Interviewer: What surface does this minibinder cover on its target, an HTH marR-type domain-containing protein from Actinomycetes?

The target sequence is: MTNDSPLTPAELRVWQSLGRLVHILPRALEEDMSRTGLNMTEFAVLFLLDSAPDRRMRMSDLANAAGLTASRITRVVDGLSRHGYLRKERHSSDRRGSEAILTDRGREGLATAQPAHLASAHRRIIDHLSSADVENLADMLDRILENLSEGRGESEEV

The starting binder is: MSPRERVVKEFAEAWGRVNRLAAAERGDDDDDDDDDLPDDVKALKALIFFWSSISYNYYKAQEQ

Predicted structure:
Amino acid sequence: MTNDSPLTPAELRVWQSLGRLVHILPRALEEDMSRTGLNMTEFAVLFLLDSAPDRRMRMSDLANAAGLTASRITRVVDGLSRHGYLRKERHSSDRRGSEAILTDRGREGLATAQPAHLASAHRRIIDHLSSADVENLADMLDRILENLSEGRGESEEV
Amino acid sequence: MSPRERVVKEFAEAWGRVNRLAAAERGDDDDDDDDDLPDDVKALKALIFFWSSISYNYYKAQEQ
């Protein structure tokens, strides 16, 4: 079934607002992110380790998950290790290489950023909506996302 | 798969893809510092991280 009717003015407003939000919101969040003590790549590495079994990953797996080269992941891990956020553990066997292991200090570093991230979400989005607005918006976005997921023929396991 | 694990999987997919695409377009073998990335790439990475961090910590807290 094909519907090619022109958008109404209100429908166009929704469409344009979504596009502007996609463009503007990321820049606002980048500005807010710059106020923390770790850069985005450092946070990403610690975040991936926190989620890994035993909070450890082989350096090659970490590089692949973070989308970084071997040289870049090594520099990031060495910097984080010097600050005590993680440690490297070398295997005497050459089959596996080194692993990075998240320390308790690294876990605390991740936790310390959470209040600032929440404050940013509230300031940028949530504070501008009533509780009813939030519920309605969540419902509307859920319906849209469900449709987009069905169009791909995939759904998340729940 | 728990909601927390799903957040991490989605993060790795989005974050890693952006980094790999950015590197491939420039043709560089070495990664640049985050400050050297195009502004819109940096902005997109910030969005992915903010979304993932808040969601992850929400579900992590519920597991306790």

Designer: It covers a mostly helical surface, where target Met40, Ala44, Phe47 and Leu48 form a hydrophobic patch and target Thr41 and Arg72 offer polar partners. The binder meets it with two helices joined by an acidic loop. Every structure and binding outcome here is computed, with nothing measured.

Interviewer: Does the binder substitution Asp39 to Glu reduce binding?

Designer: No, predicted binding holds. Asp39, in the second helix, only grazes target Glu30. Glutamate puts its negative charge near that same acid, with no evident net cost. The starting binder remains the best design so far.

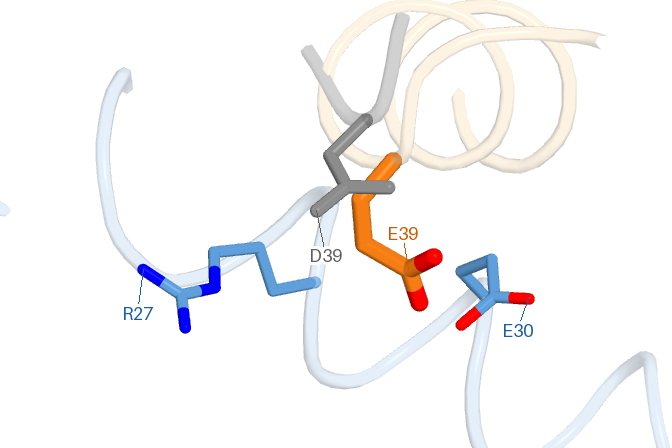
Binder Asp39 to Glu, with the old side chain in gray, the new one in orange, and target Arg27 and Glu30 in blue. In every panel, a dashed line is a polar contact in that particular model; the text counts only contacts that most of the models share.

Interviewer: Which way does binding move with binder Phe11 to Ala plus Lys42 to His?

Designer: Downward: predicted binding deteriorates. Phe11, in the first helix, rests against target Ala44, Phe47 and Leu48, whereas alanine scarcely reaches target Phe47. Histidine keeps lysine's contact with target Met40, so the lost ring is the likelier cause, though the candidate doesn't isolate it.

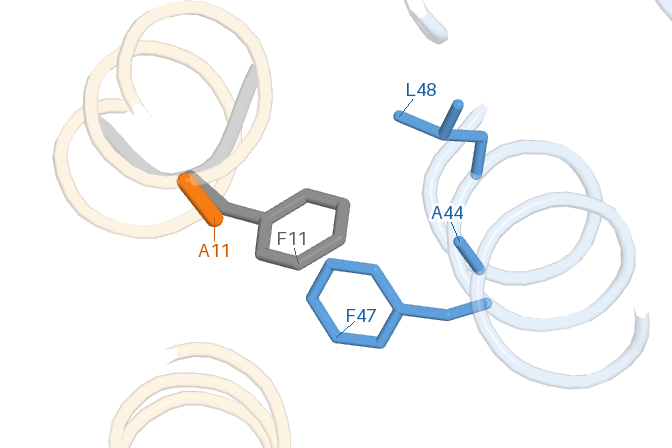
Binder Phe11 to Ala beside target Ala44, Phe47 and Leu48.

Interviewer: Is a candidate with binder Asp32 to Leu worth synthesizing for tighter binding?

Designer: Likely yes, as it is predicted to bind better. Both side chains merely brush target Arg72 from the loop, so the contacts don't explain the gain. This becomes the best design so far, and Leu32 carries forward.

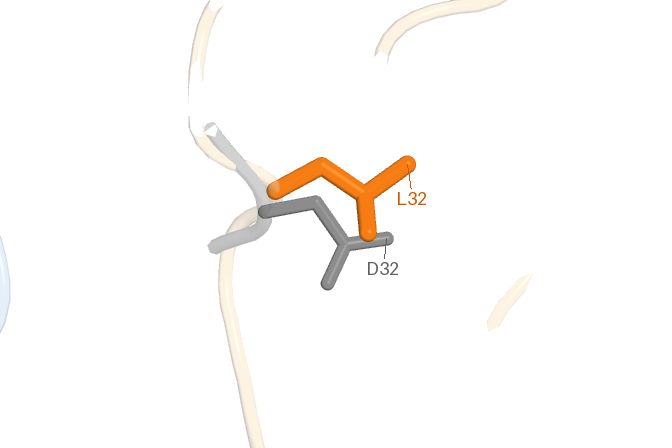
Binder Asp32 to Leu, with no target residue close enough to show.

Interviewer: Are binder Asp34 to Gln, Ala43 to Glu and Phe50 to Tyr bad news together?

Designer: Yes, modelled binding suffers. In the loop, Asp34 hydrogen-bonds to the backbone of target Met40 and Thr41 and to that threonine's side chain; glutamine loses these bonds. In the second helix, Glu43 meets the like-charged target Glu30, while Tyr50 adds a hydrogen bond to the backbone of target Met33. Binder Asn57 also loses its bond to target Gln114. No substitution can be blamed alone.

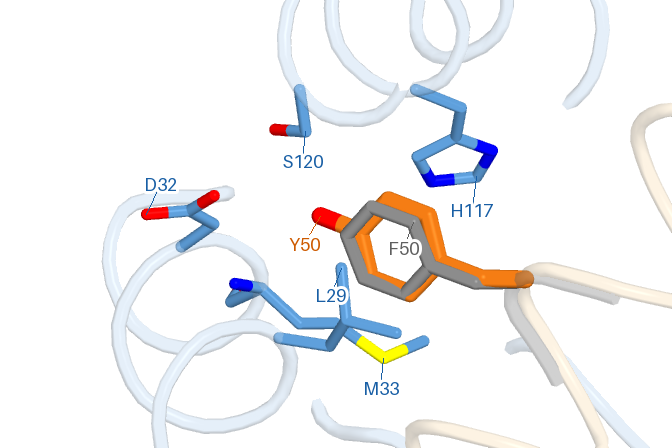
Binder Phe50 to Tyr among target Leu29, Met33, His117 and Ser120.

Interviewer: Should binder Lys42 to Ala with Ala43 to Leu enhance or reduce affinity?

Designer: It is expected to reduce it greatly. Alanine gives up most of lysine's contact with target Met40. Leu43 still lies against target Pro26 and Arg27, but binder Leu47 loses target Leu25 and Leu29, perhaps because the extra bulk shifts the helix.

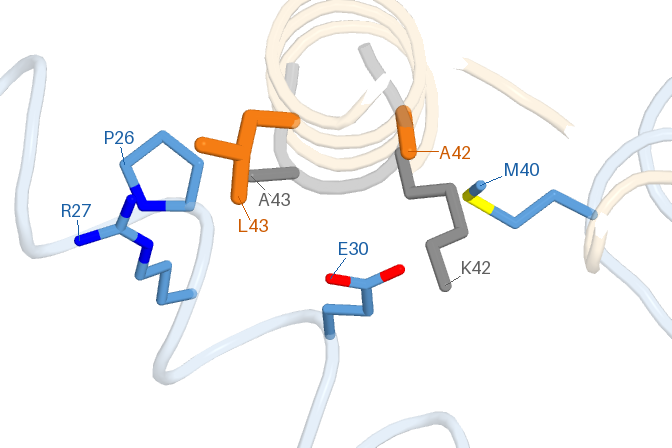
Binder Ala43 to Leu and Lys42 to Ala with target Pro26, Arg27, Glu30 and Met40.

Interviewer: Do Phe11 to Met, Ala43 to Ser and Leu47 to Lys make the binder less effective?

Designer: Yes, far less effective in the prediction. This candidate cannot be placed reliably on the target, so its contacts are unknown. It removes a ring from the hydrophobic patch and puts a charge where leucine meets target Leu25, Pro26 and Leu29. Either could be costly.

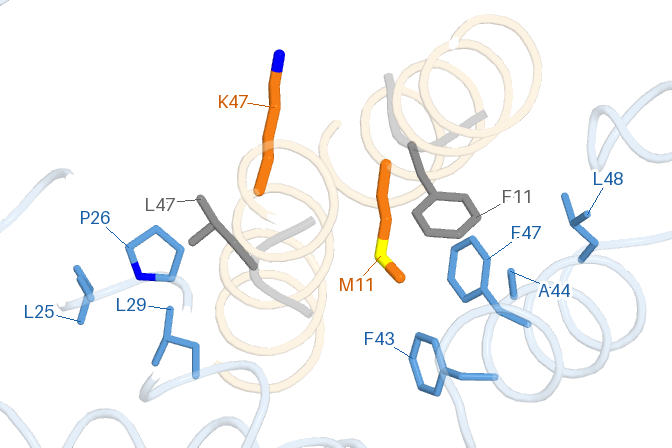
Binder Phe11 to Met and Leu47 to Lys with target Leu25, Pro26, Leu29, Ala44, Phe47 and Leu48.

Interviewer: Does binder Ala43 to Ser alone reduce binding?

Designer: Yes, it reduces predicted binding. Serine keeps the contacts with target Pro26 and Arg27 and even adds a hydrogen bond to target Glu30, while binder Asn19 loses contact with target Gly67. A hydroxyl must shed water to enter an interface, and the new bond may not repay that cost.

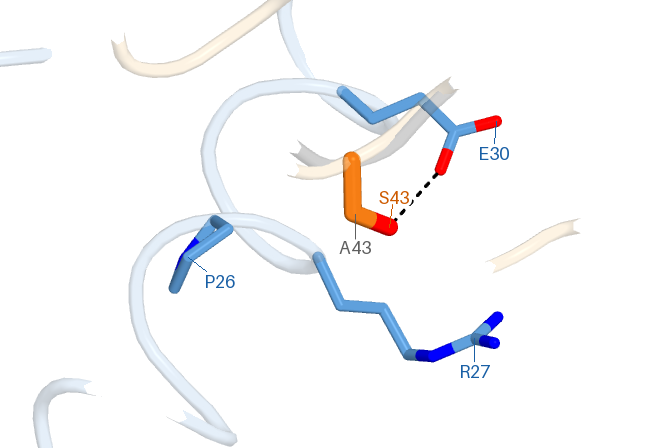
Binder Ala43 to Ser beside target Pro26, Arg27 and Glu30.

Interviewer: In which direction do binder Asp34 to Met and Asp39 to Asn take binding?

Designer: Steeply downward, as modelled. Methionine touches target Leu68 and Arg72 but forfeits aspartate's hydrogen bonds to target Met40 and Thr41. Binder position 39 still only skims target Glu30, which points to those lost bonds as the probable cause.

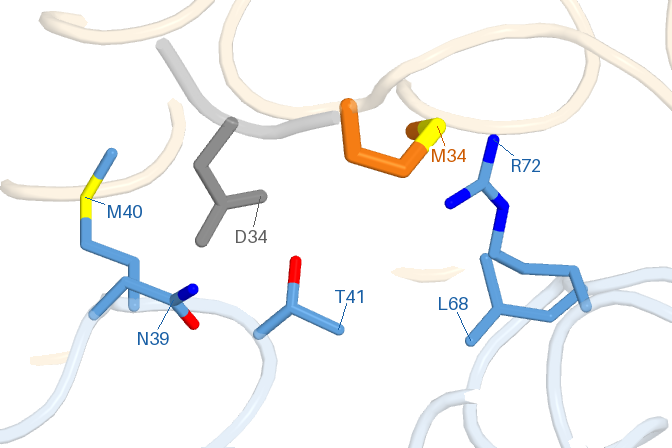
Binder Asp34 to Met with target Asn39, Met40, Thr41, Leu68 and Arg72.

Interviewer: Would binder Leu21 to Glu be worth making for a tighter grip?

Designer: Probably not; computed binding looks unchanged. Neither side chain makes lasting contact with the target from this first-helix position. Binder Leu47 loses target Leu25 and Leu29 here too, so that loss need not be damaging. The substitution isn't kept.

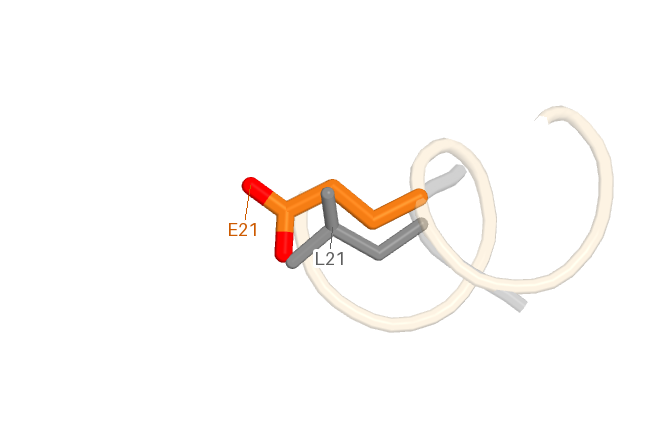
Binder Leu21 to Glu, with no target residue near enough to draw.

Interviewer: Is it bad news to combine binder Leu21 to Glu, Lys45 to Arg and Ser52 to Ala?

Designer: No, good news: predicted binding rises. In the second helix, Lys45 leans on target Met40, whereas arginine hydrogen-bonds to target Thr41. Ala52 keeps serine's contact with target Phe47, offering the ring a less polar neighbour. Elsewhere, binder Ser53 gains a hydrogen bond to target His117 and binder Arg20 one to the backbone of target Asn64, though some other contacts lapse. Since Glu21 is neutral alone, Arg45, Ala52 or both probably account for the gain. All three join Leu32 in the best design so far.

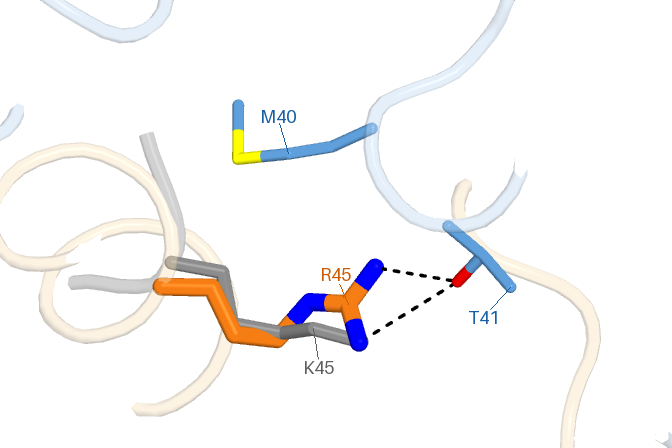
Binder Lys45 to Arg beside target Met40 and Thr41.

Interviewer: Is a candidate with binder Asp31 to Trp, Asp34 to Ser and Ala43 to Ile expected to gain or lose affinity?

Designer: It is expected to lose a great deal. Asp31 hydrogen-bonds to target Thr69, and Asp34 has a salt bridge to target Arg72 alongside its hydrogen bonds. Neither replacement holds steady contact, while Ile43 still touches target Pro26. Binder Asp29 picks up bonds to target Thr69, apparently without making up the difference.

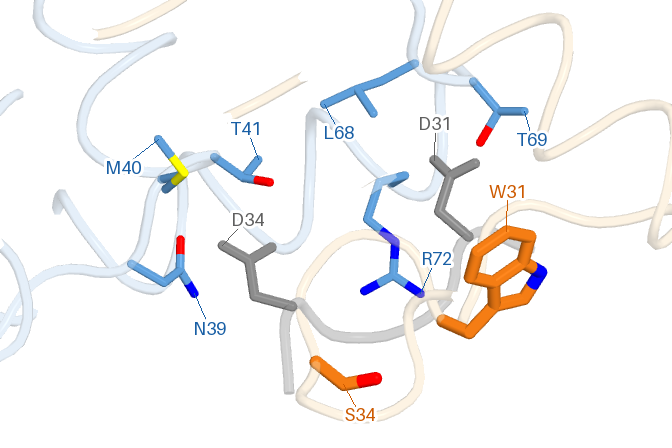
Binder Asp34 to Ser and Asp31 to Trp with target Met40, Thr41, Thr69 and Arg72.

Interviewer: Do Trp15 to Met and Phe50 to Ser leave the binder less effective?

Designer: Yes, it is predicted to be less effective. Trp15, in the first helix, covers target Met40, Ala44 and Ala66 and hydrogen-bonds to the backbone of the last; methionine hardly reaches that residue. Phe50 contacts target Leu29, Met33, His117 and Ser120, of which serine keeps only Met33. Both substitutions remove hydrophobic surface, and either may matter.

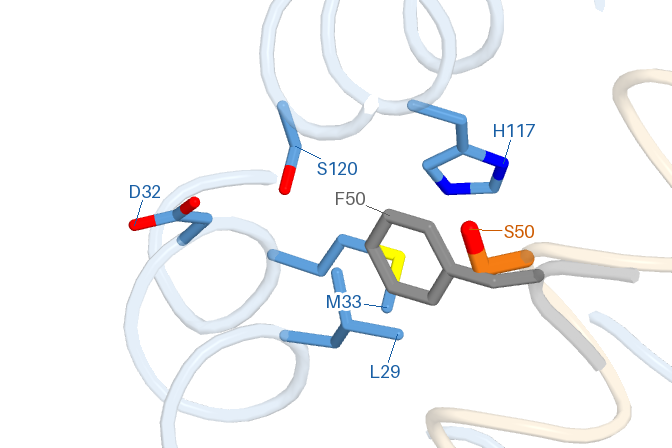
Binder Phe50 to Ser among target Leu29, Met33, His117 and Ser120.

Interviewer: Does binder Arg26 to Asn weaken binding?

Designer: No, modelled binding holds. Neither residue engages the target steadily from this spot in the first helix, and the best design so far stays as it is.

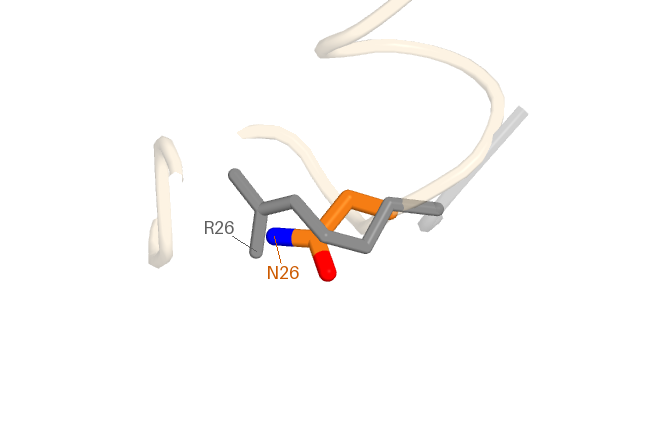
Binder Arg26 to Asn, with no target residue close enough to appear.

Interviewer: Which way does binding go with binder Gly16 to Ala?

Designer: Neither way, by prediction. Glycine, in the first helix, lightly touches target Ala65, Ala66 and Gly67, and alanine adds only a glancing contact with target Asn64. The methyl group seems tolerated, but it isn't carried forward.

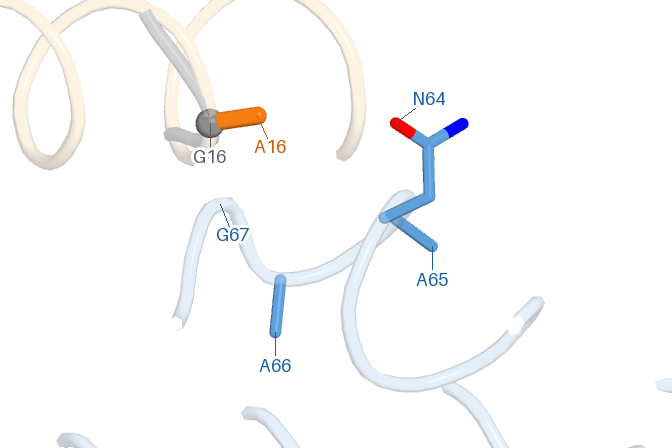
Binder Gly16 to Ala beside target Asn64, Ala65, Ala66 and Gly67.

Interviewer: Is binder Arg26 to Asn with Phe50 to Val worth synthesizing for tighter binding?

Designer: Likely yes, since computed binding improves. Asn26 still has no steady target contact and is neutral alone, so valine is the probable source. It keeps target Met33 and His117 while giving up target Leu29 and Ser120. Meanwhile binder Leu47 regains target Leu29, and binder Phe49 gains target Ala44 and Phe47. A smaller side chain that is still hydrophobic may let its neighbours settle closer. Both substitutions enter the best design so far.

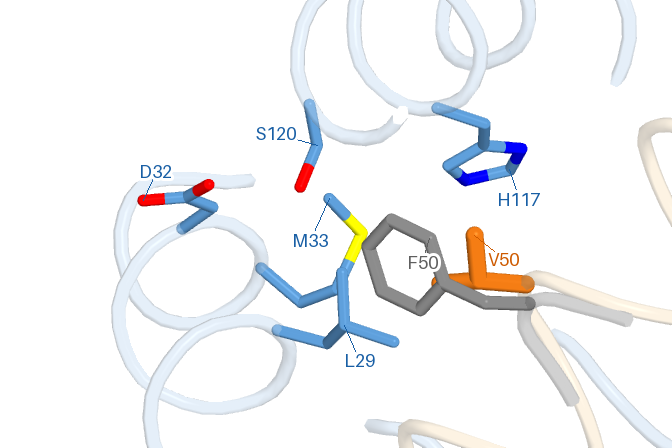
Binder Phe50 to Val among target Leu29, Met33, His117 and Ser120.

Interviewer: Are binder Trp15 to Val, Asn19 to Trp and Ala46 to Val bad news?

Designer: Yes, predicted binding suffers badly. Val15 loses nearly all of tryptophan's contacts. Trp19 trades a backbone hydrogen bond with target Ala66 for one with target Gly67, and reaches target Leu68 and Arg72. Ala46 touches target Glu30; valine adds target Leu29, Met33 and Met40, while binder Phe49 loses target Ala44. The lost tryptophan or new crowding could be responsible.

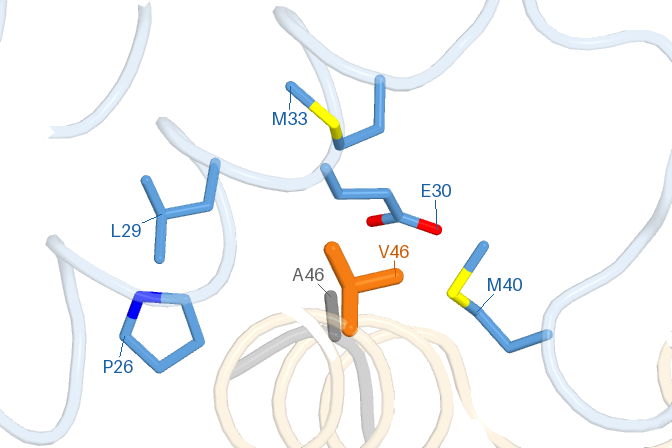
Binder Ala46 to Val with target Pro26, Leu29, Glu30, Met33 and Met40.

Interviewer: Which design is best overall?

Designer: The binder carrying Leu21 to Glu, Arg26 to Asn, Asp32 to Leu, Lys45 to Arg, Phe50 to Val and Ser52 to Ala. It is predicted to bind far better than the start, with a confidently modelled interface.

Its sequence is: MSPRERVVKEFAEAWGRVNREAAAENGDDDDLDDDDLPDDVKALRALIFVWASISYNYYKAQEQ

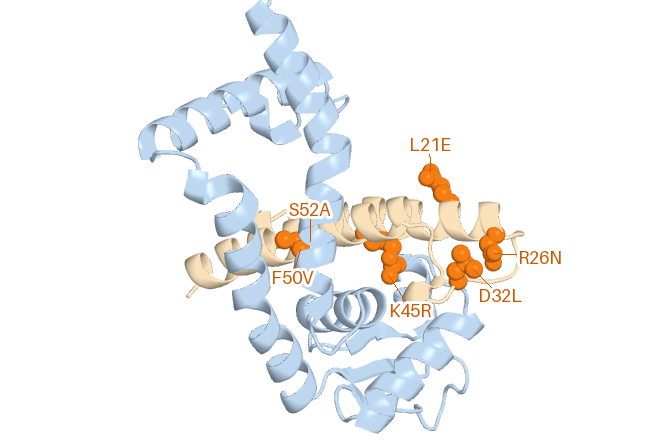
The whole final complex, with the target in pale blue, the binder in pale orange and side chains that differ from the start as orange spheres.

Interviewer: What does this target want from a binder?

Designer: The predictions favor aromatic rings at binder positions 11, 15 and 49, covering the patch around target Met40, Ala44 and Phe47. They also favor binder Asp34, whose short carboxylate bonds to target Met40, Thr41 and Arg72. Every candidate replacing binder Phe11, Trp15 or Asp34 fares worse, though always alongside other substitutions.

Along the binder's second helix, they favor alanine at 43, hydrophobic leucine at 47, compact valine at 50, and Arg45 together with Ala52. Binder Ser53, Asn57 and Lys60 add polar links to target His117, Gln114 and Asp50 respectively, although no candidate tests them.

The predictions argue against serine at binder position 43 and, less certainly, against bulk or charge there, a charge at 47 or a hydroxyl-bearing side chain at 50. An added hydrogen bond or contact does not by itself mean better predicted binding.